Biochemist: The target is a phage tail terminator family protein from Bacillaceae, with this sequence: MVNVTDSIKTLAIMQLRSLYPDNNQYQIYNKLVKQGITVPAFLVRIINVHQERGMKNQAIRTYSFSIVYFPSTDNIDDECLNVLEVIQNNFKYLADRFHVHEIGGEIVDETLEINFQVKARLYDIQEETRMKTLEGVEFDTNNDRQTENSEAARE

The starting minibinder is: SDISKLTPEQLAELRKQHPETMKNMMFDANGNPVFVHDDDGEGISDEEFDRKPQEAIKVVEEYLANQ

Backbone model:
């Protein structure tokens, strides 16, 4: 089962793939690889997740992304700066869904490191419907009686 | 509501039938539904964010009632 964080990471990868659609020319990795990478390549990671709880069933998450670009030519600086410009101009939203904030990049150790943030507001639907039922009253320990009849009608 | 009981096939059908309403419906690692929206600070009002999950719940409930 793909969780919320993985779903948002996928949107970042989809946005990047839209800019570099030829996967024979540009590799996109979503995790560190032990056997080395084929250049040119991108490595996409979420490096920080901060969550602030709001009202009962809501939260705000800030996802900090890192995209590292590994260049293919000896002209490191020009290649990296060209990639940075493409990404800065075209990473306004992740797949038209989440606004990209605070995007910036720098060349470090012959790679381009790009960082940005997205902010997501989450609403936990199960928490909203989570009410104590008569069965939960015996030890005040459990919930959710509304499912008996709906399970027969819903799968 | 029993949104968490949707099969992957039912969810795909719902996303096809109601793309704008269902686009923000995601699931946590346990399969529990979470409505997730961009929070750029000025992109969605508190009233709209309270309303949109209810619209998605209604769509799923009507779908399941017709299965």
């Amino acid at each position: 089962m793909v969780n919320v964080t993985d779903s948002i990471k996928t949107l970042a990868i989809m946005q990047l793939r839209s800019l570099y659609p030829d996967n024979n020319q540009y590799q996109i990795y979503n995790k560190l690889v032990k056997q080395g990478i084929t250049v040119p390549a991108f490595l996409v990671r979420i490096i920080n997740v901060h969550q602030e709880r709001g009202m009962k069933n809501q939260a705000i998450r800030t996802y900090s992304f890192s995209i590292v670009y590994f260049p293919s030519t000896d002209n490191i600086d020009d290649e990296c700066l060209n990639v940075l410009e493409v990404i800065q101009n075209n990473f306004k939203y992740l797949a038209d869904r989440f606004h990209v904030h605070e995007i910036g990049g720098e060349i470090v150790d012959e790679t381009l490191e790009i960082n940005f943030q997205v902010k997501a507001r989450l609403y936990d639907i199960q928490e909203e419907t989570r009410m104590k039922t008569l069965e939960g009253v015996e030890f005040d320990t459990n919930n959710d009686r509304q499912t008996e009849n709906s399970e027969a009608a819903r799968e | 509501s029993d949104i968490s009981k949707l099969t992957p096939e039912q969810l795909a059908e719902l996303r096809k039938q109601h793309p704008e309403t269902m686009k923000n419906m995601m699931f946590d690692a346990n399969g529990n539904p979470v409505f997730v929206h961009d929070d750029d600070g000025e992109g969605i009002s508190d009233e709209e964010f309270d309303r949109k999950p209810q619209e998605a719940i209604k769509v799923v409930e009507e779908y399941l009632a017709n299965q």

Structural biologist: All the structures and binding outcomes here are computed rather than measured.

Biochemist: What happens in the first trial, with binder mutations D38→A and E61→R?

Structural biologist: D38, in the second strand, rests against target F98 and H99 and hydrogen-bonds to the H99 backbone. E61, in the third helix, has no lasting contact. The pair is predicted to be neutral, so the starting design remains the incumbent. Alanine keeps only the F98 contact and R61 finds no partner, suggesting that the H99 bond is dispensable.

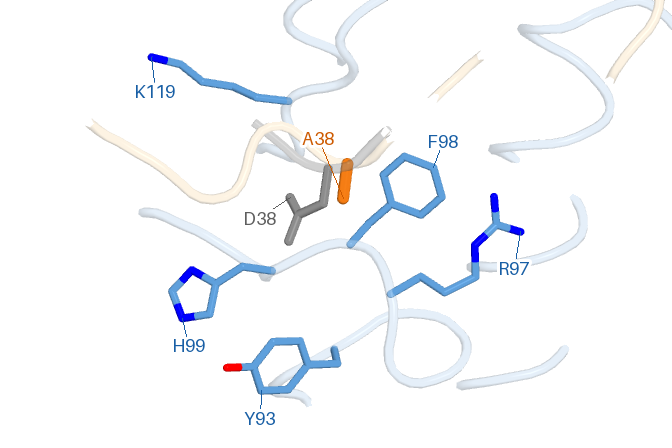
D38→A near target F98 and H99, with the old side chain gray, the new one orange and target residues blue. In every panel, a dashed line is a polar contact in that particular model; the discussion ignores those that don't recur across predictions.

Biochemist: What about D40→P with Q54→E?

Structural biologist: Loop residue D40 touches target H99, and Q54, in the third helix, hydrogen-bonds to target Y123. Predicted affinity is essentially unchanged, and the incumbent stays. Both interactions disappear and E54 lies near the like-charged target E128, so neither original contact seems essential.

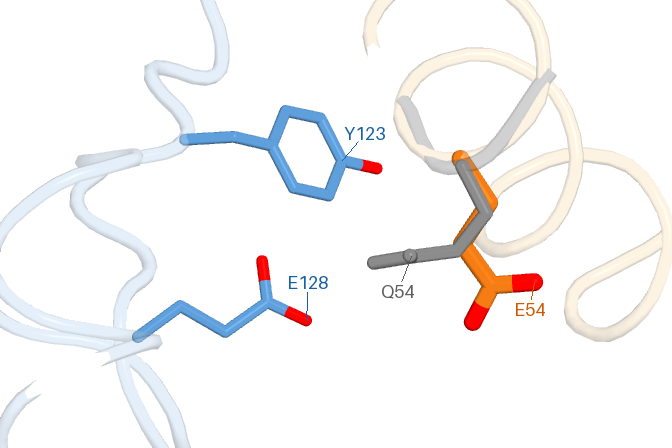
Q54→E with target Y123 and E128.

Biochemist: And Q54→Y together with D2→E?

Structural biologist: Q54 has that bond to Y123, while D2, in the opening loop, holds nothing steadily. This too is predicted to be neutral and is set aside. Y54 only grazes Y123 and E2 stays free. Position 54 appears tolerant.

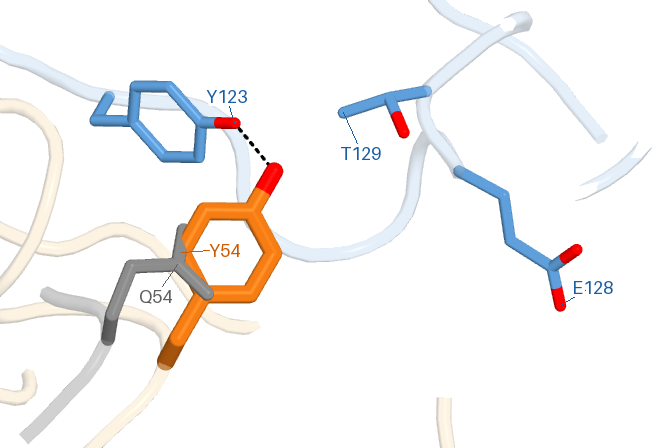
Q54→Y with target Y123, E128 and T129.

Biochemist: How do I3→R and V34→I fare?

Structural biologist: I3, in the opening loop, leans on target I125. V34, in the second strand, meets target V4 and L122. Predicted affinity falls, and the incumbent stands. R3 leaves I125, while I34 keeps both partners and adds target D124. A lost hydrophobic contact or crowding by the larger isoleucine could be responsible.

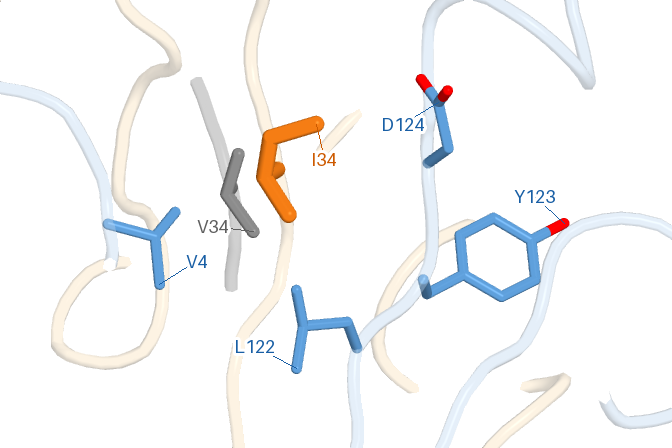
V34→I among target V4, L122, Y123 and D124.

Biochemist: What of I57→Y and L64→Y?

Structural biologist: Both are in the third helix, where I57 touches target I125 and L64 has no regular partner. The variant is expected to be a weaker binder and is dropped. Neither tyrosine settles against the target, and binder Q54 loses its hydrogen bond. A bulky ring may fit beside I125 less well than isoleucine, though position 64 could also matter.

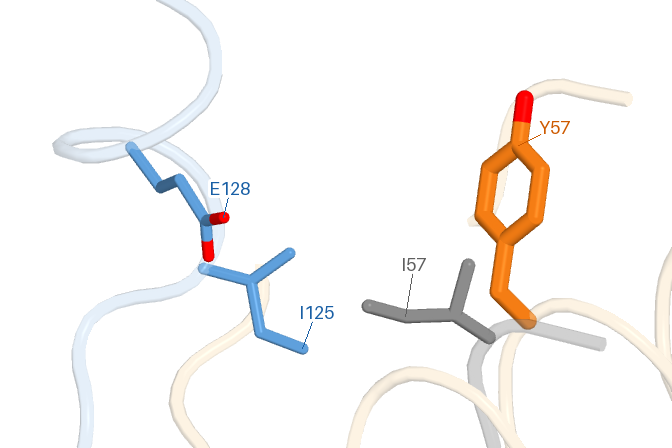
I57→Y with target I125 and E128.

Biochemist: What comes of N32→F and P53→M?

Structural biologist: N32, in the second strand, lies against target Q126, and P53, in the third helix, against target Y123. Predicted affinity rises, making this the new incumbent. Both partners are retained. Elsewhere, binder P8 reaches target M1 and the binder I44 backbone bonds to target R121, although some contacts lapse, including binder D50's bond to target Q58. The larger nonpolar side chains may bury more surface, and methionine suits a helix better than proline, but their contributions cannot be separated.

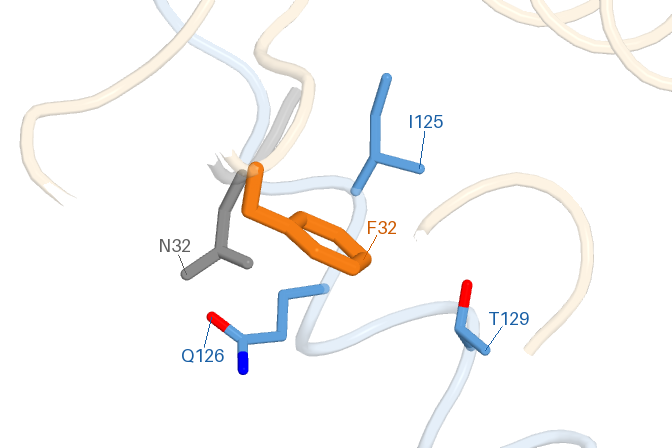
N32→F with target I125, Q126 and T129.

Biochemist: On that background, what do P33→E and G41→N do?

Structural biologist: P33, in the second strand, now just brushes target I125 and Q126, and loop residue G41 skims target H101. The pair is computed to be strongly unfavorable and is discarded. E33 touches I125 and N41 makes a backbone hydrogen bond to target R121, but the binder shifts, and its K23 lets go of target R97. A charge may sit poorly against isoleucine, or the loop may need glycine's flexibility.

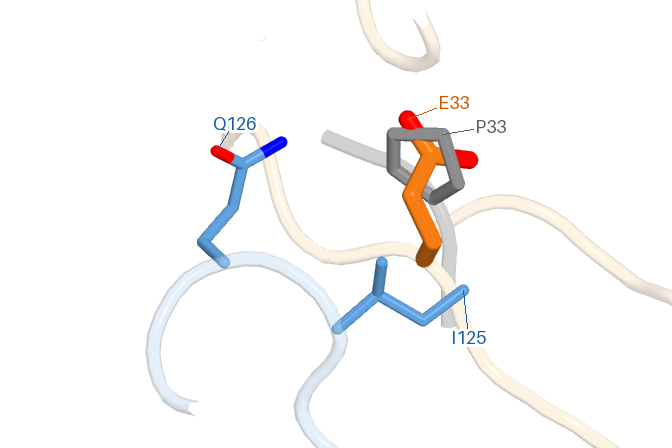
P33→E beside target I125 and Q126.

Biochemist: How about N24→W and V36→Q?

Structural biologist: Loop residue N24 has only a glancing contact with target R97. V36, in the second strand, nestles among target V4, F98 and L122. Predicted affinity falls sharply, so the incumbent holds. The binder shifts, W24 finds no stable partner, and Q36 scarcely reaches target F98 and R121. A polar amide probably suits that hydrophobic patch badly, though the tryptophan may share the blame.

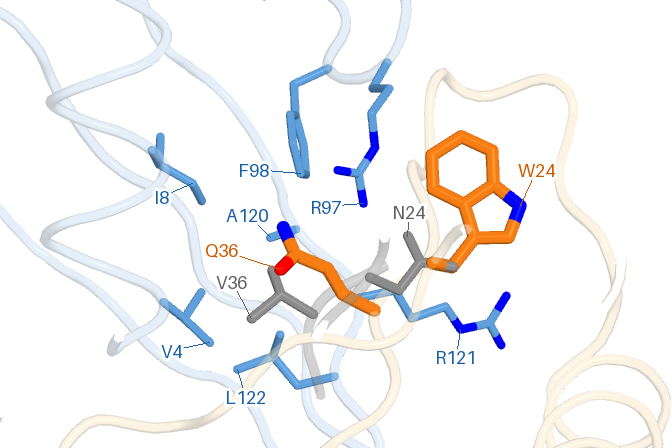
V36→Q and N24→W with target V4, R97, F98, R121 and L122.

Biochemist: What is the result of F32→K with F35→A?

Structural biologist: Both are in the second strand: F32 rests on target Q126, and F35 pairs backbone to backbone with target Y123. This is expected to be a much weaker binder and is not kept. Both interactions survive, so the contacts do not explain the drop. Either ring might provide packing that the smaller or charged replacement cannot.

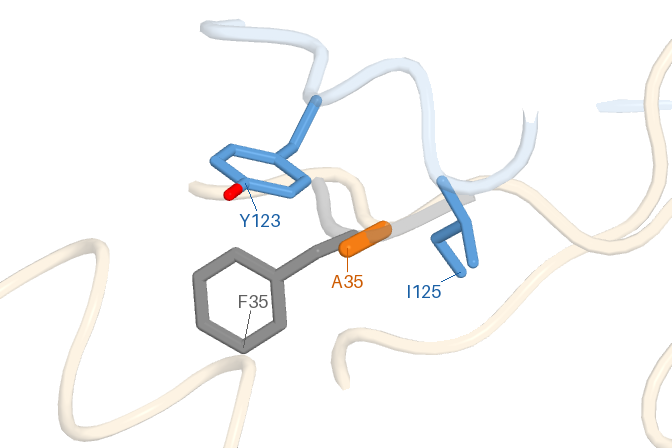
F35→A with target Y123 and I125.

Biochemist: And F27→I with F35→E?

Structural biologist: F27, in the first strand, touches target M1 and shares a backbone hydrogen bond with target V4. F35 has its backbone link to Y123. The combination is predicted to be highly deleterious, leaving the incumbent in place. E35 keeps its link, but I27 loses both interactions and merely skirts target V2, N3 and V4. A loosened hold on the target's N-terminus may contribute, as may another loss of the ring at 35.

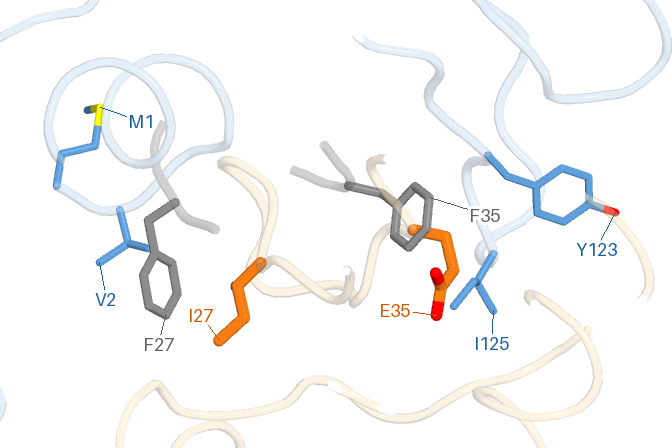
F35→E and F27→I with target M1, V2, Y123 and I125.

Biochemist: Where do F27→Y and D46→A lead?

Structural biologist: F27 engages M1 and V4 as before, and D46, in the third helix, forms a salt bridge with target R121. Predicted affinity falls, and neither mutation is adopted. Tyrosine preserves both interactions, whereas alanine hardly reaches target Q58 and R121. The missing salt bridge is a plausible cause, although binder D28 also comes near the like-charged target D124.

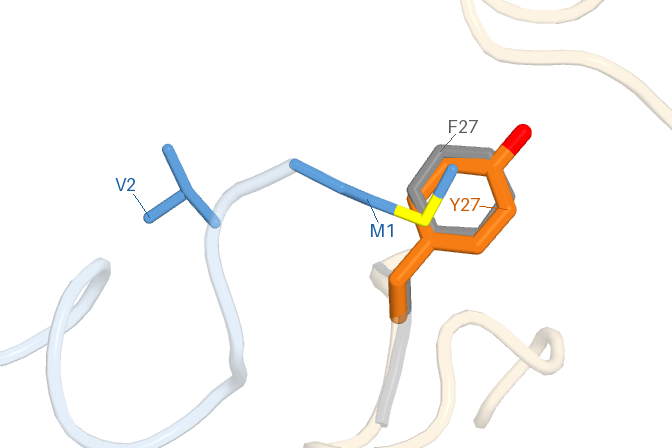
F27→Y beside target M1 and V2.

Biochemist: What about P33→L with E61→R?

Structural biologist: P33 sits loosely by target I125 and Q126, and E61 has no steady partner. The pair is computed to be favorable and becomes the incumbent. L33 lies against I125 and hydrogen-bonds to it backbone to backbone, while R61 again stays free. Leucine plausibly offers a hydrophobic match that the earlier glutamate could not, but an indirect contribution from R61 remains possible.

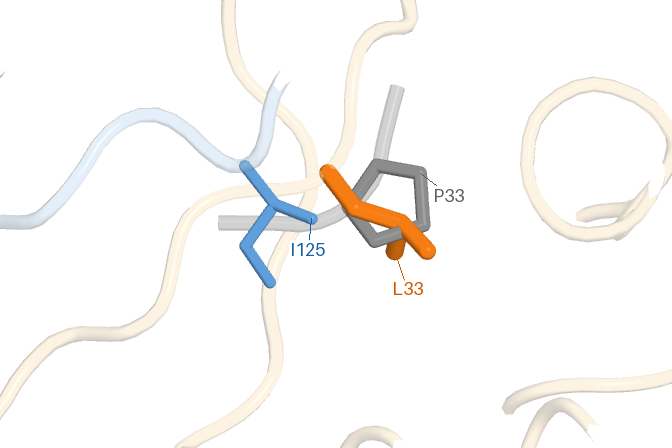
P33→L beside target I125.

Biochemist: From there, how do F35→L and D39→E do?

Structural biologist: F35 still pairs with target Y123. Loop residue D39 makes a backbone hydrogen bond with target K119 and touches it and target A120. Predicted affinity falls steeply, and the incumbent stays. Yet those interactions persist, and E39 adds contact with target I60 and a salt bridge to target R121. These gains do not account for the result. Every replacement of F35 so far accompanies a large predicted loss, hinting that its ring matters, perhaps by supporting the binder's fold.

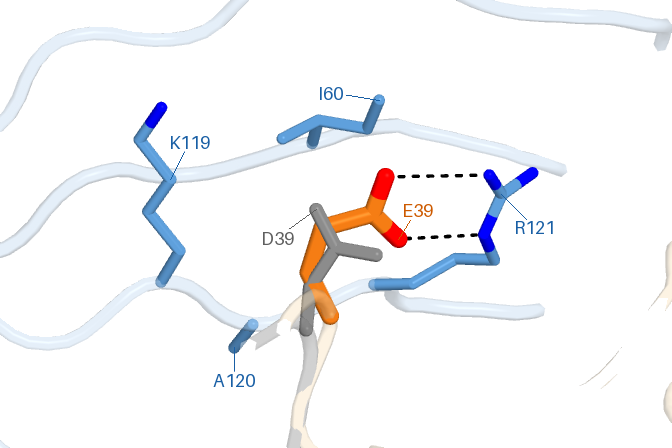
D39→E among target I60, K119, A120 and R121.

Biochemist: What do D2→S and S4→E bring?

Structural biologist: Both lie in the binder's opening loop, with no consistent target contact. They are predicted to be neutral and are left out. E4 reaches target Q126 while S2 remains free. Such a peripheral polar contact probably adds little.

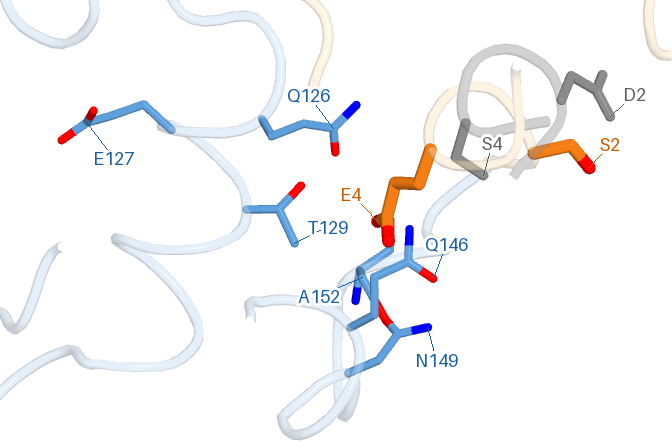
S4→E and D2→S near target Q126, E127 and T129.

Biochemist: And M26→P with M53→R?

Structural biologist: M26, in the first strand, covers target V4 and S7, and M53 rests on target Y123. The variant is expected to be a far weaker binder and is rejected. It docks differently, with P26 only grazing target R97, though R53 still meets Y123. Proline removes both a long nonpolar side chain and a backbone NH, which could disrupt the strand, but the arginine is not cleared.

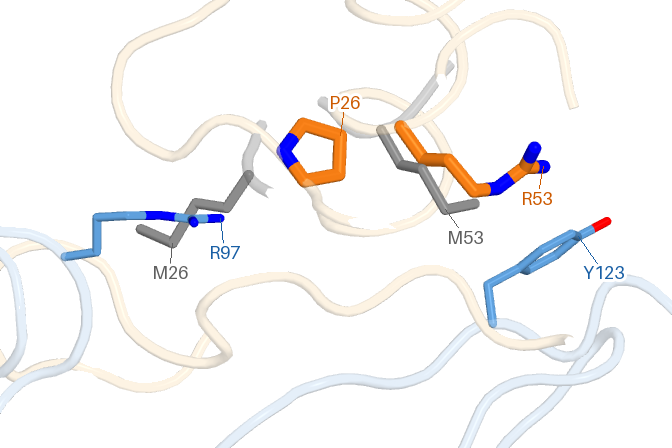
M26→P and M53→R with target R97 and Y123, the old binder laid onto the new pose.

Biochemist: What happens when F27→Y is combined with F35→E?

Structural biologist: In the incumbent, F27 holds target M1 and V4, and F35 pairs with target Y123. The mutations are computed to be very unfavorable and are not carried forward. The binder shifts, Y27 loses its contacts, and E35 gives up Y123 for a faint touch on target R121. Since Y27 keeps its contacts in the earlier trial, suspicion again falls on replacing F35, although that change is never tested alone.

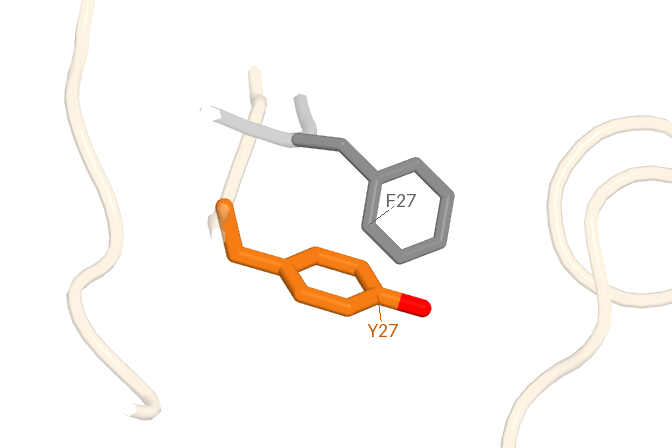
F27→Y, with the old binder laid onto the new pose and no target residue close enough to draw.

Biochemist: Which design is best overall?

Structural biologist: The one carrying N32→F, P53→M, P33→L and E61→R. It is expected to be a much stronger binder than the start, and its interface is confidently modelled. Its sequence is: SDISKLTPEQLAELRKQHPETMKNMMFDANGFLVFVHDDDGEGISDEEFDRKMQEAIKVVREYLANQ

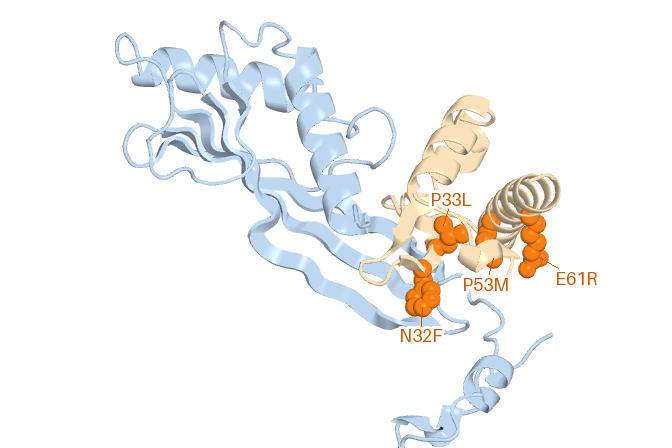
The whole final complex, with the target pale blue, the binder pale orange and side chains that differ from the start as orange spheres.

Biochemist: So what does this target want from a binder?

Structural biologist: The predictions favor a strand running alongside the target's own, with binder positions 33, 35, 37 and 39 making backbone bonds to target I125, Y123, R121 and K119. Binder F27 adds another to target V4.

Around that frame they favor nonpolar side chains: binder M26, V34 and V36 on the target's V4, F98 and L122 patch; I3, M25, L33 and I57 around target I125; F49 and M53 on target Y123; and F32 by target Q126. They also favor keeping phenylalanine at binder position 35 and an acid at 46, facing target R121. Binder positions 2, 4, 38, 40 and 54 appear more forgiving.

Because the mutations come in pairs, individual assignments remain inferences. The predictions argue against polar or charged residues at binder positions 3, 33 and 36, proline at 26, a bulky ring at 57, and giving up F35, even when new contacts appear elsewhere.